Engineer: Which surface of the target does the binder cover?

Analyst: An exposed strand and the helices flanking it on bacterial uS5, a small ribosomal subunit protein. Structures and effects on binding are all computed, not measured.

Engineer: The target sequence is MTIKDDFEHFVVDLARVAKVTEGGKTLRIRAAVVIGDRQGNVGFGIGKGYDTAEAVRKAINEAKKNLIKVPIVNGTVPFEIKAKFKSAAVLIKPARPGKGLIAGSVIRSILYLAGYTDVSAKIIGVTKNSLVNALAGIRALEKLAKTYENKLKLKEQLAVKKKNDSNTSN

The starting minibinder is SKSYFVYFLPGAKFRFPIKEEDLNDEKLKEKFKKMRERMREAYKKGKFDMSEEELEEFLDKFKQ

Backbone model:
Amino acid sequence: MTIKDDFEHFVVDLARVAKVTEGGKTLRIRAAVVIGDRQGNVGFGIGKGYDTAEAVRKAINEAKKNLIKVPIVNGTVPFEIKAKFKSAAVLIKPARPGKGLIAGSVIRSILYLAGYTDVSAKIIGVTKNSLVNALAGIRALEKLAKTYENKLKLKEQLAVKKKNDSNTSN
Amino acid sequence: SKSYFVYFLPGAKFRFPIKEEDLNDEKLKEKFKKMRERMREAYKKGKFDMSEEELEEFLDKFKQ
Repeated sequence: MTIKDDFEHFVVDLARVAKVTEGGKTLRIRAAVVIGDRQGNVGFGIGKGYDTAEAVRKAINEAKKNLIKVPIVNGTVPFEIKAKFKSAAVLIKPARPGKGLIAGSVIRSILYLAGYTDVSAKIIGVTKNSLVNALAGIRALEKLAKTYENKLKLKEQLAVKKKNDSNTSN
Repeated sequence: SKSYFVYFLPGAKFRFPIKEEDLNDEKLKEKFKKMRERMREAYKKGKFDMSEEELEEFLDKFKQ
């Protein structure tokens, strides 16, 4: 198999961080990256390096190891979801076809990479930290995916029970 | 193997093409330089609703 998924990349944050070594402190770059294939697969990763290129490369590779699959229904999310991460909170809501991605730049980029076309989202938390807000967005998508899976399982269980009860009555 | 860096800047979405084989340290440095040049060109054409100072602060993160 030689088919590869093409990913788009969003560098969420670049920061200088100190690294303590035996020779003293050195400065490194920390990169946080979200990747997505526009087909429901999205991943998040953090990498550190002596320059931005090294940090971003490492972050992309880490994100590829942590892909999640999110539900896309008619270009939008199947239901409303909230999530928190530290002082950040994100609310993601369905939107009608044609409304586009109505969200702040960080969350908008994540939703775009996941493959959504019509979603409304809002950052409710008090922080302006892009990394923390992005993690809240990723957590919201993880929660969305899990909740959707659970709803499908419950719907299947009820359908099987309803069929069995009907057969027993007859 | 077509891919992009994507940003939603004030006023416009910005996409910069990159290939999977370019995701190595040497090529990424070259691509980040070209990306900064293309963003400056787009700013000069009025694509973004931001000040020049705000744009340069953003781009400075990619110089390292």

What does the first step, F8I with L28F and Q64D, do?

Analyst: It is predicted to weaken binding greatly, leaving no reliable pose. Binder Phe8, on the first strand, lies against target Ser105, Arg108, Ser109 and Tyr112, and isoleucine may cover that helix less well. But binder Leu28 meets target Ala53 and Arg57, and binder Gln64 bonds through its backbone to target Thr52, so any swap could contribute.

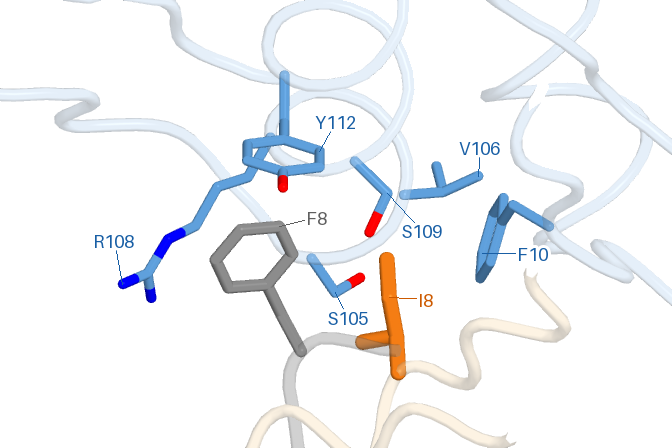
F8I near target Ser105, Arg108, Ser109 and Tyr112, with the old side chain gray, the new orange and the target blue. Each close-up shows one of several predicted models, with close polar atoms joined by dashes; the text follows the consensus of the predictions, so the two can differ.

Engineer: And F8K with N24Y?

Analyst: Predicted affinity decreases sharply, and placement becomes uncertain. Lysine would replace a ring with positive charge near target Arg108, plausibly a poor match. The binder's loop residue Asn24 only grazes target Arg57.

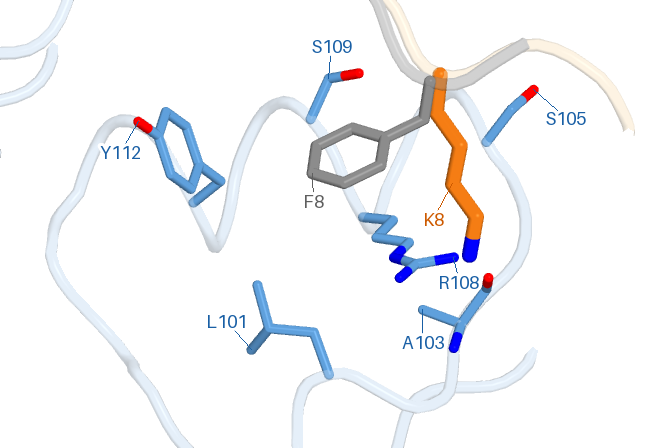
F8K overlaid on the parent pose, near target Arg108 and Tyr112.

Engineer: What about V6D, E20A and L28K?

Analyst: They rank far lower, without a dependable pose. Binder Val6 pairs with target His9, backbone to backbone, and touches Glu8 and Tyr112. Aspartate could repel that Glu8, as the new lysine could repel target Arg57. Alanine also cannot keep binder Glu20's salt bridge to target Lys64.

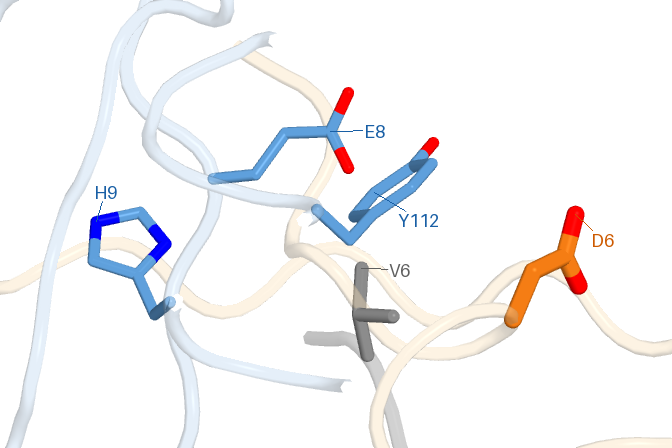
V6D overlaid on the parent pose, near target Glu8, His9 and Tyr112.

Engineer: V6Q with L28M?

Analyst: The modelled interface deteriorates severely, and no pose is convincing. Valine's branched shape suits a strand, which glutamine may support less well. Methionine on the binder's first helix also changes the shape facing target Ala53 and Arg57.

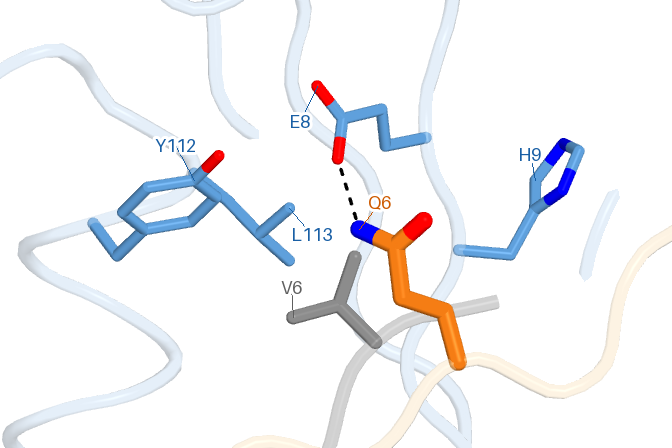
V6Q near target Glu8, His9 and Tyr112.

Engineer: How do F5Y and L28F fare?

Analyst: They are predicted to diminish binding greatly, with no settled pose. Binder Phe5, on the first strand, nestles against target His9, Val11 and Val56. An added hydroxyl may fit poorly in this largely nonpolar spot, or the ring at binder position 28 may crowd the target helix.

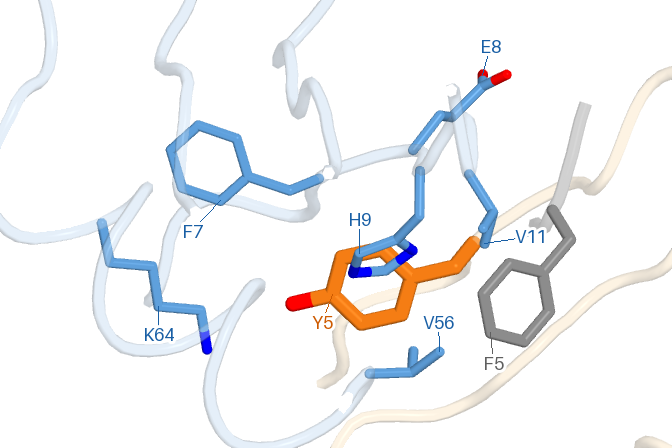
F5Y overlaid on the parent pose, near target His9, Val11 and Val56.

Engineer: Take K13L, L23F and F32V.

Analyst: That step ranks far lower and cannot be placed reliably. Binder Lys13 on the second strand touches target Tyr112, binder Leu23 in a loop touches target Ile60, and binder Phe32 on the first helix covers target Thr52 and Val56. Shrinking Phe32 may leave a gap.

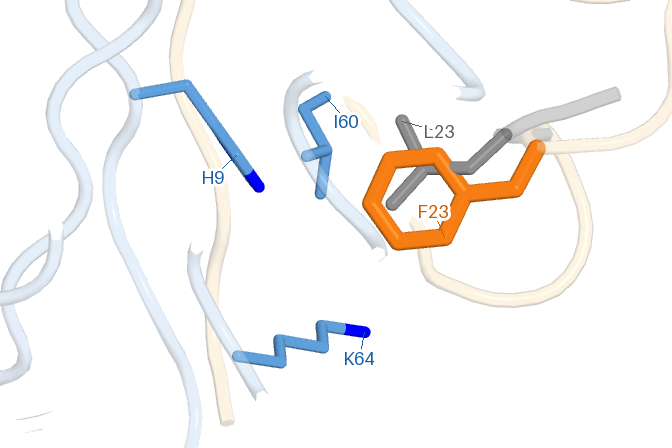
L23F overlaid on the parent pose, near target His9, Ile60 and Lys64.

Engineer: I18V and E21S?

Analyst: They are predicted to strengthen binding, and this becomes the parent sequence. Binder position 18, on the second strand, only brushes target His9 with either residue, and loop position 21 has no lasting contact. Binder Lys13 gains a hydrogen bond to target Tyr112, while binder Phe8 loses target Ser105. These contacts don't clearly explain the gain.

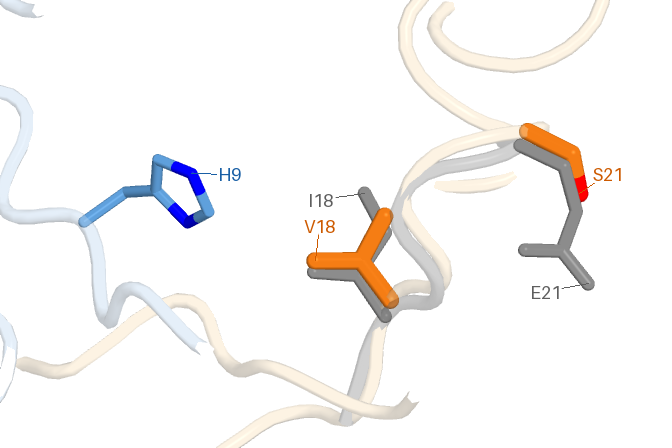
I18V and E21S, with target His9.

Engineer: What follows from F5V and F8W?

Analyst: Predicted affinity decreases steeply against the new parent, and the pose is unresolved. Valine may underfill the space by target Val11 and Val56, while tryptophan may be too bulky by target Tyr112.

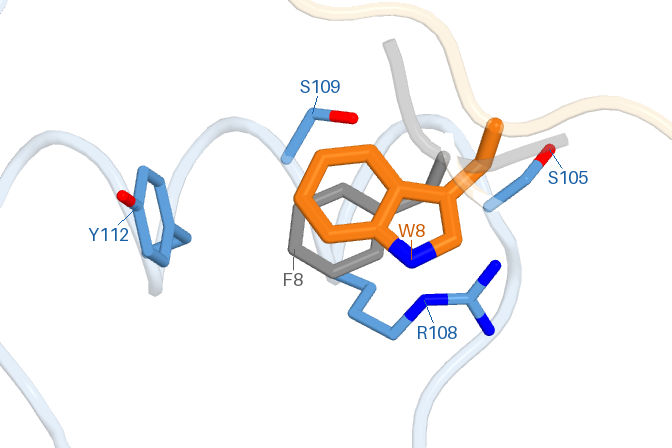
F8W near target Ser105, Arg108, Ser109 and Tyr112.

Engineer: And F5I, V6T and L23M?

Analyst: They rank far lower, with no trustworthy pose. Isoleucine lacks binder Phe5's flat face, threonine adds polarity near target Tyr112, and methionine is more flexible against target Ile60. Staying hydrophobic or similar in shape may not suffice.

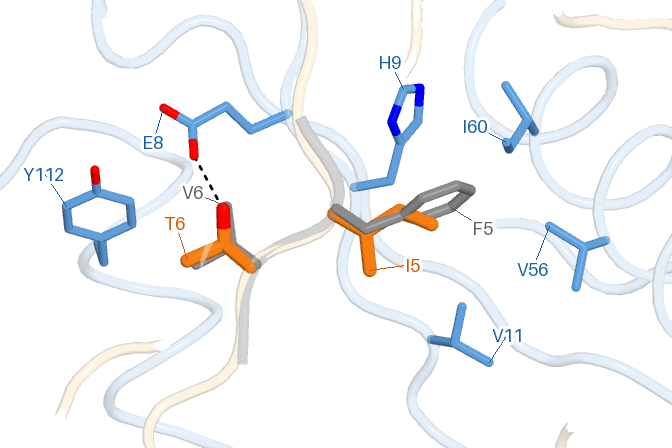
V6T and F5I near target His9, Val11, Val56 and Tyr112.

Engineer: F5H, E20R and D25P?

Analyst: The modelled interface deteriorates badly, leaving placement in doubt. Histidine makes binder position 5 more polar, and arginine brings like charge toward target Lys64. Proline removes the salt bridge from Asp25, on the binder's first helix, to target Arg57.

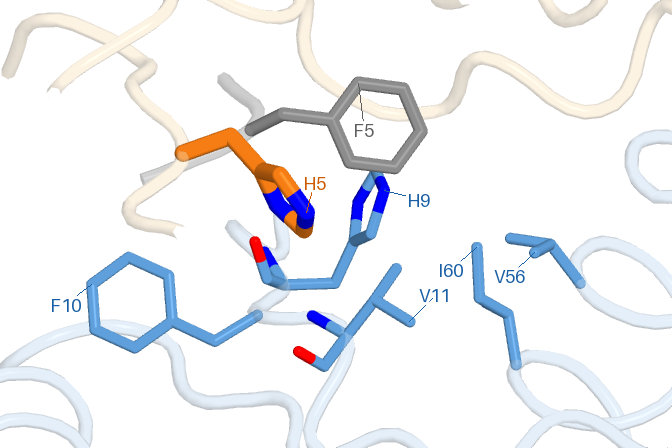
F5H near target His9, Val11, Val56 and Ile60.

Engineer: How about K2H and Y4N?

Analyst: They are predicted to weaken binding greatly. Near the binder's N-terminus, position 2 loses its backbone hydrogen bond to target Asp6. Binder Asn4 keeps the strand pairing with target His9 and adds a hydrogen bond to Glu8. Binder Arg15 gains one to target Tyr112, while binder Gln64 loses one to target Arg16. Asparagine may stabilize the strand less well, but the contacts hardly explain so large a drop.

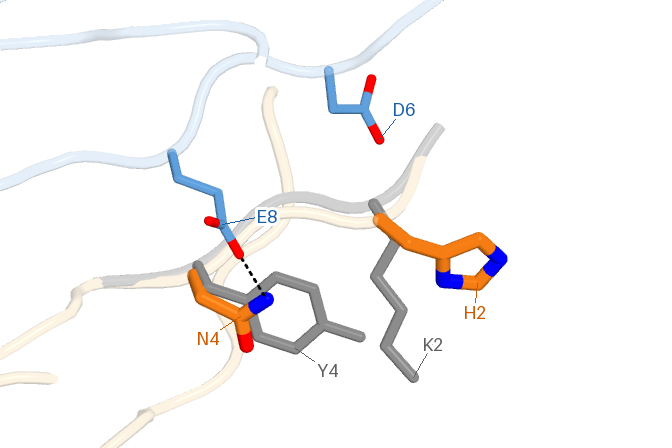
Y4N and K2H near target Asp6 and Glu8.

Engineer: F5N with Q64S?

Analyst: That ranks far lower, with no firm pose. Asparagine is small and polar for the site by target Val11. In the parent, the binder's terminal Gln64 hydrogen-bonds to target Arg16 and touches Ile29, which serine may be too short to reach.

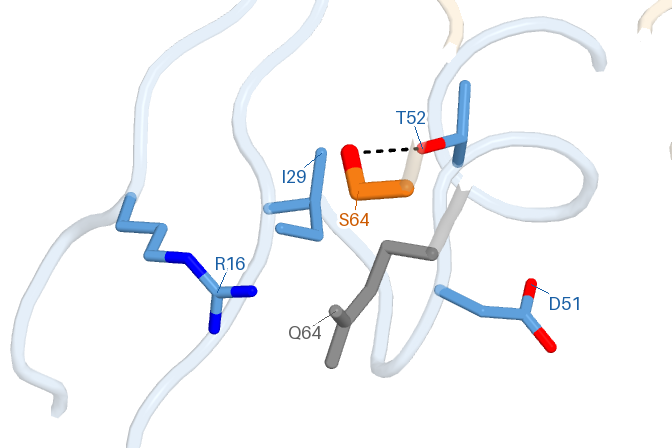
Q64S near target Arg16, Ile29 and Thr52.

Engineer: What do K2A, F5T and K61L do?

Analyst: Predicted affinity decreases greatly, and the pose is uncertain. Threonine removes binder Phe5's ring, a plausible cause. However, the other swaps alter binder Lys2, by target Asp6, and binder Lys61, which rests on target Leu14 from the second helix.

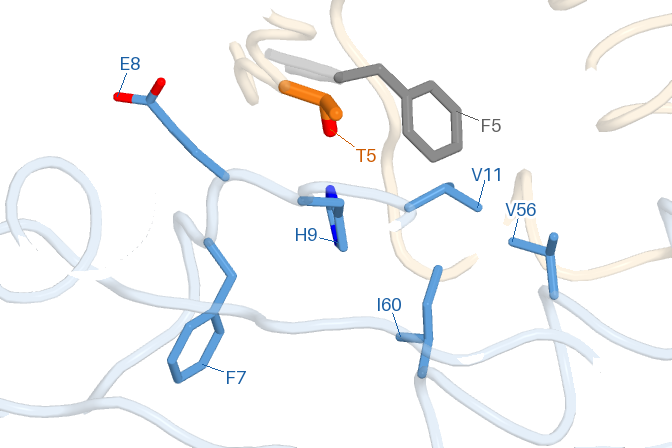
F5T overlaid on the parent pose, near target His9, Val11 and Val56.

Engineer: L23F, D25T and K29Q?

Analyst: They are predicted to diminish binding. Binder Phe23 keeps target Ile60 and adds His9, and binder Leu28 gains target Val56. But binder Thr25 loses the salt bridge to target Arg57, and binder position 29 trades its salt bridge to target Asp51 for a hydrogen bond. Binder Lys13's bond to target Tyr112 also goes. The lost charge pairs may outweigh the added packing.

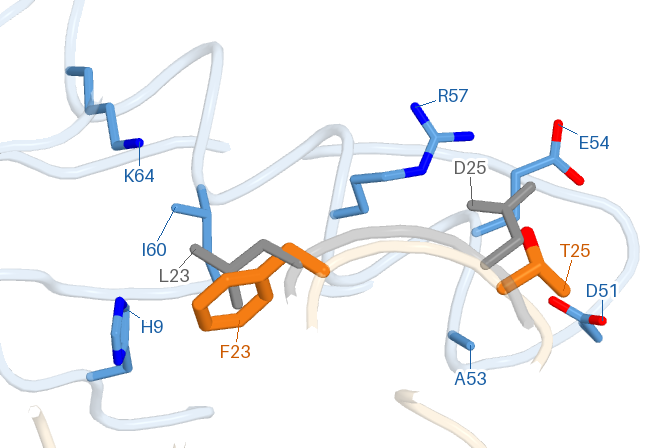
D25T and L23F near target His9, Arg57 and Ile60.

Engineer: And F5L with F8V?

Analyst: The modelled interface deteriorates sharply, without a credible pose. Both binder positions stay hydrophobic but lose their rings, so they probably cover less of target Val56 and Tyr112.

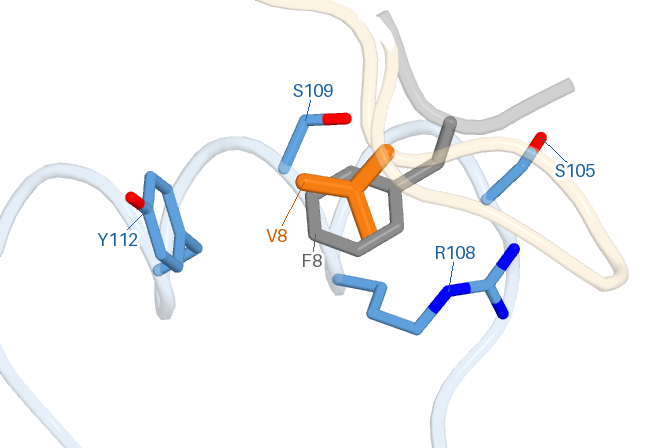
F8V near target Ser105, Arg108, Ser109 and Tyr112.

Engineer: What about Y4F and Y7F?

Analyst: They rank about level, so the parent stays. On the first strand, binder Phe4 keeps the pairing with target His9 and extends it to target Phe7, while binder position 7 leaves target Phe10 and Val11. Binder Phe5 and Phe8 gain target Ile60 and Phe10, respectively, while binder Val6 and Phe8 lose target Tyr112 and Arg108. Gains and losses may cancel.

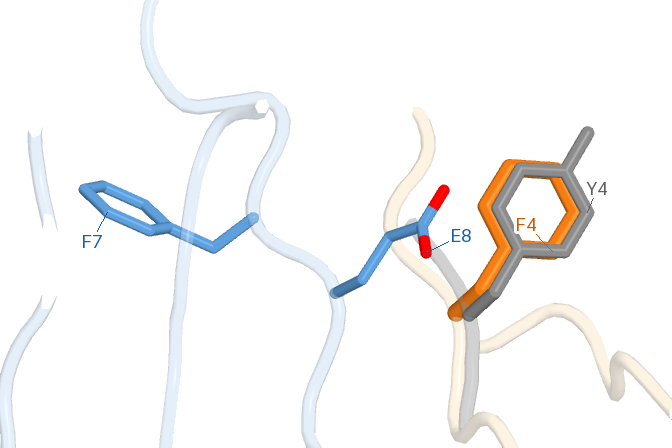
Y4F near target Phe7 and Glu8.

Engineer: K13M, E52K and K63A?

Analyst: They are predicted to boost binding and are carried forward. Binder Met13 gives up lysine's hydrogen bond but still lies against target Tyr112, and binder Phe8 regains target Ser105. Methionine may suit that aromatic face. Binder positions 52 and 63, on the second helix, have no stable target contact before or after, so no single swap gets the credit.

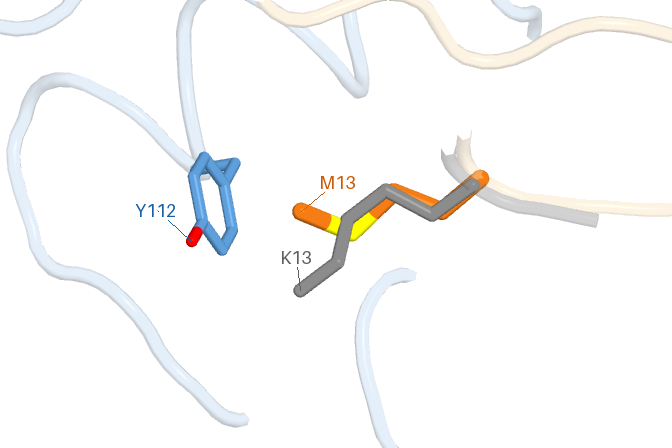
K13M beside target Tyr112.

Engineer: Which design is best overall?

Analyst: The one carrying I18V, E21S, K13M, E52K and K63A. It ranks far higher than the start and has a confidently predicted interface.

Its sequence is SKSYFVYFLPGAMFRFPVKESDLNDEKLKEKFKKMRERMREAYKKGKFDMSKEELEEFLDKFAQ

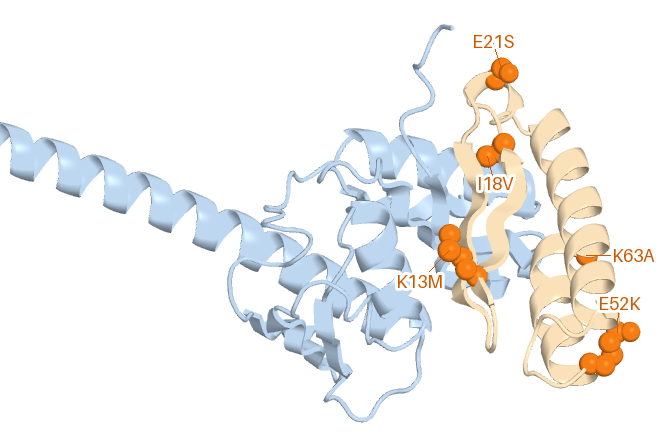
The final complex, with the target pale blue, the binder pale orange and changed side chains as orange spheres.

Engineer: What does this target want from a binder?

Analyst: The predictions favor a strand whose positions 4 and 6 pair with target His9, with an aromatic residue at 4 and valine at 6. They favor phenylalanine at binder position 5, against target Val11, Val56 and Ile60, and at 8, against the Tyr112 helix. Binder Met13, Leu23, Leu28, Phe32 and Phe62 add nonpolar cover. Binder Arg15, Glu20, Asp25 and Lys29 supply opposite charges for target Glu8, Lys64, Arg57 and Asp51, respectively.

They argue against replacing binder Phe5, Val6, Phe8 or Leu28, or giving up those salt bridges. Since every step combines swaps, each preference remains an inference.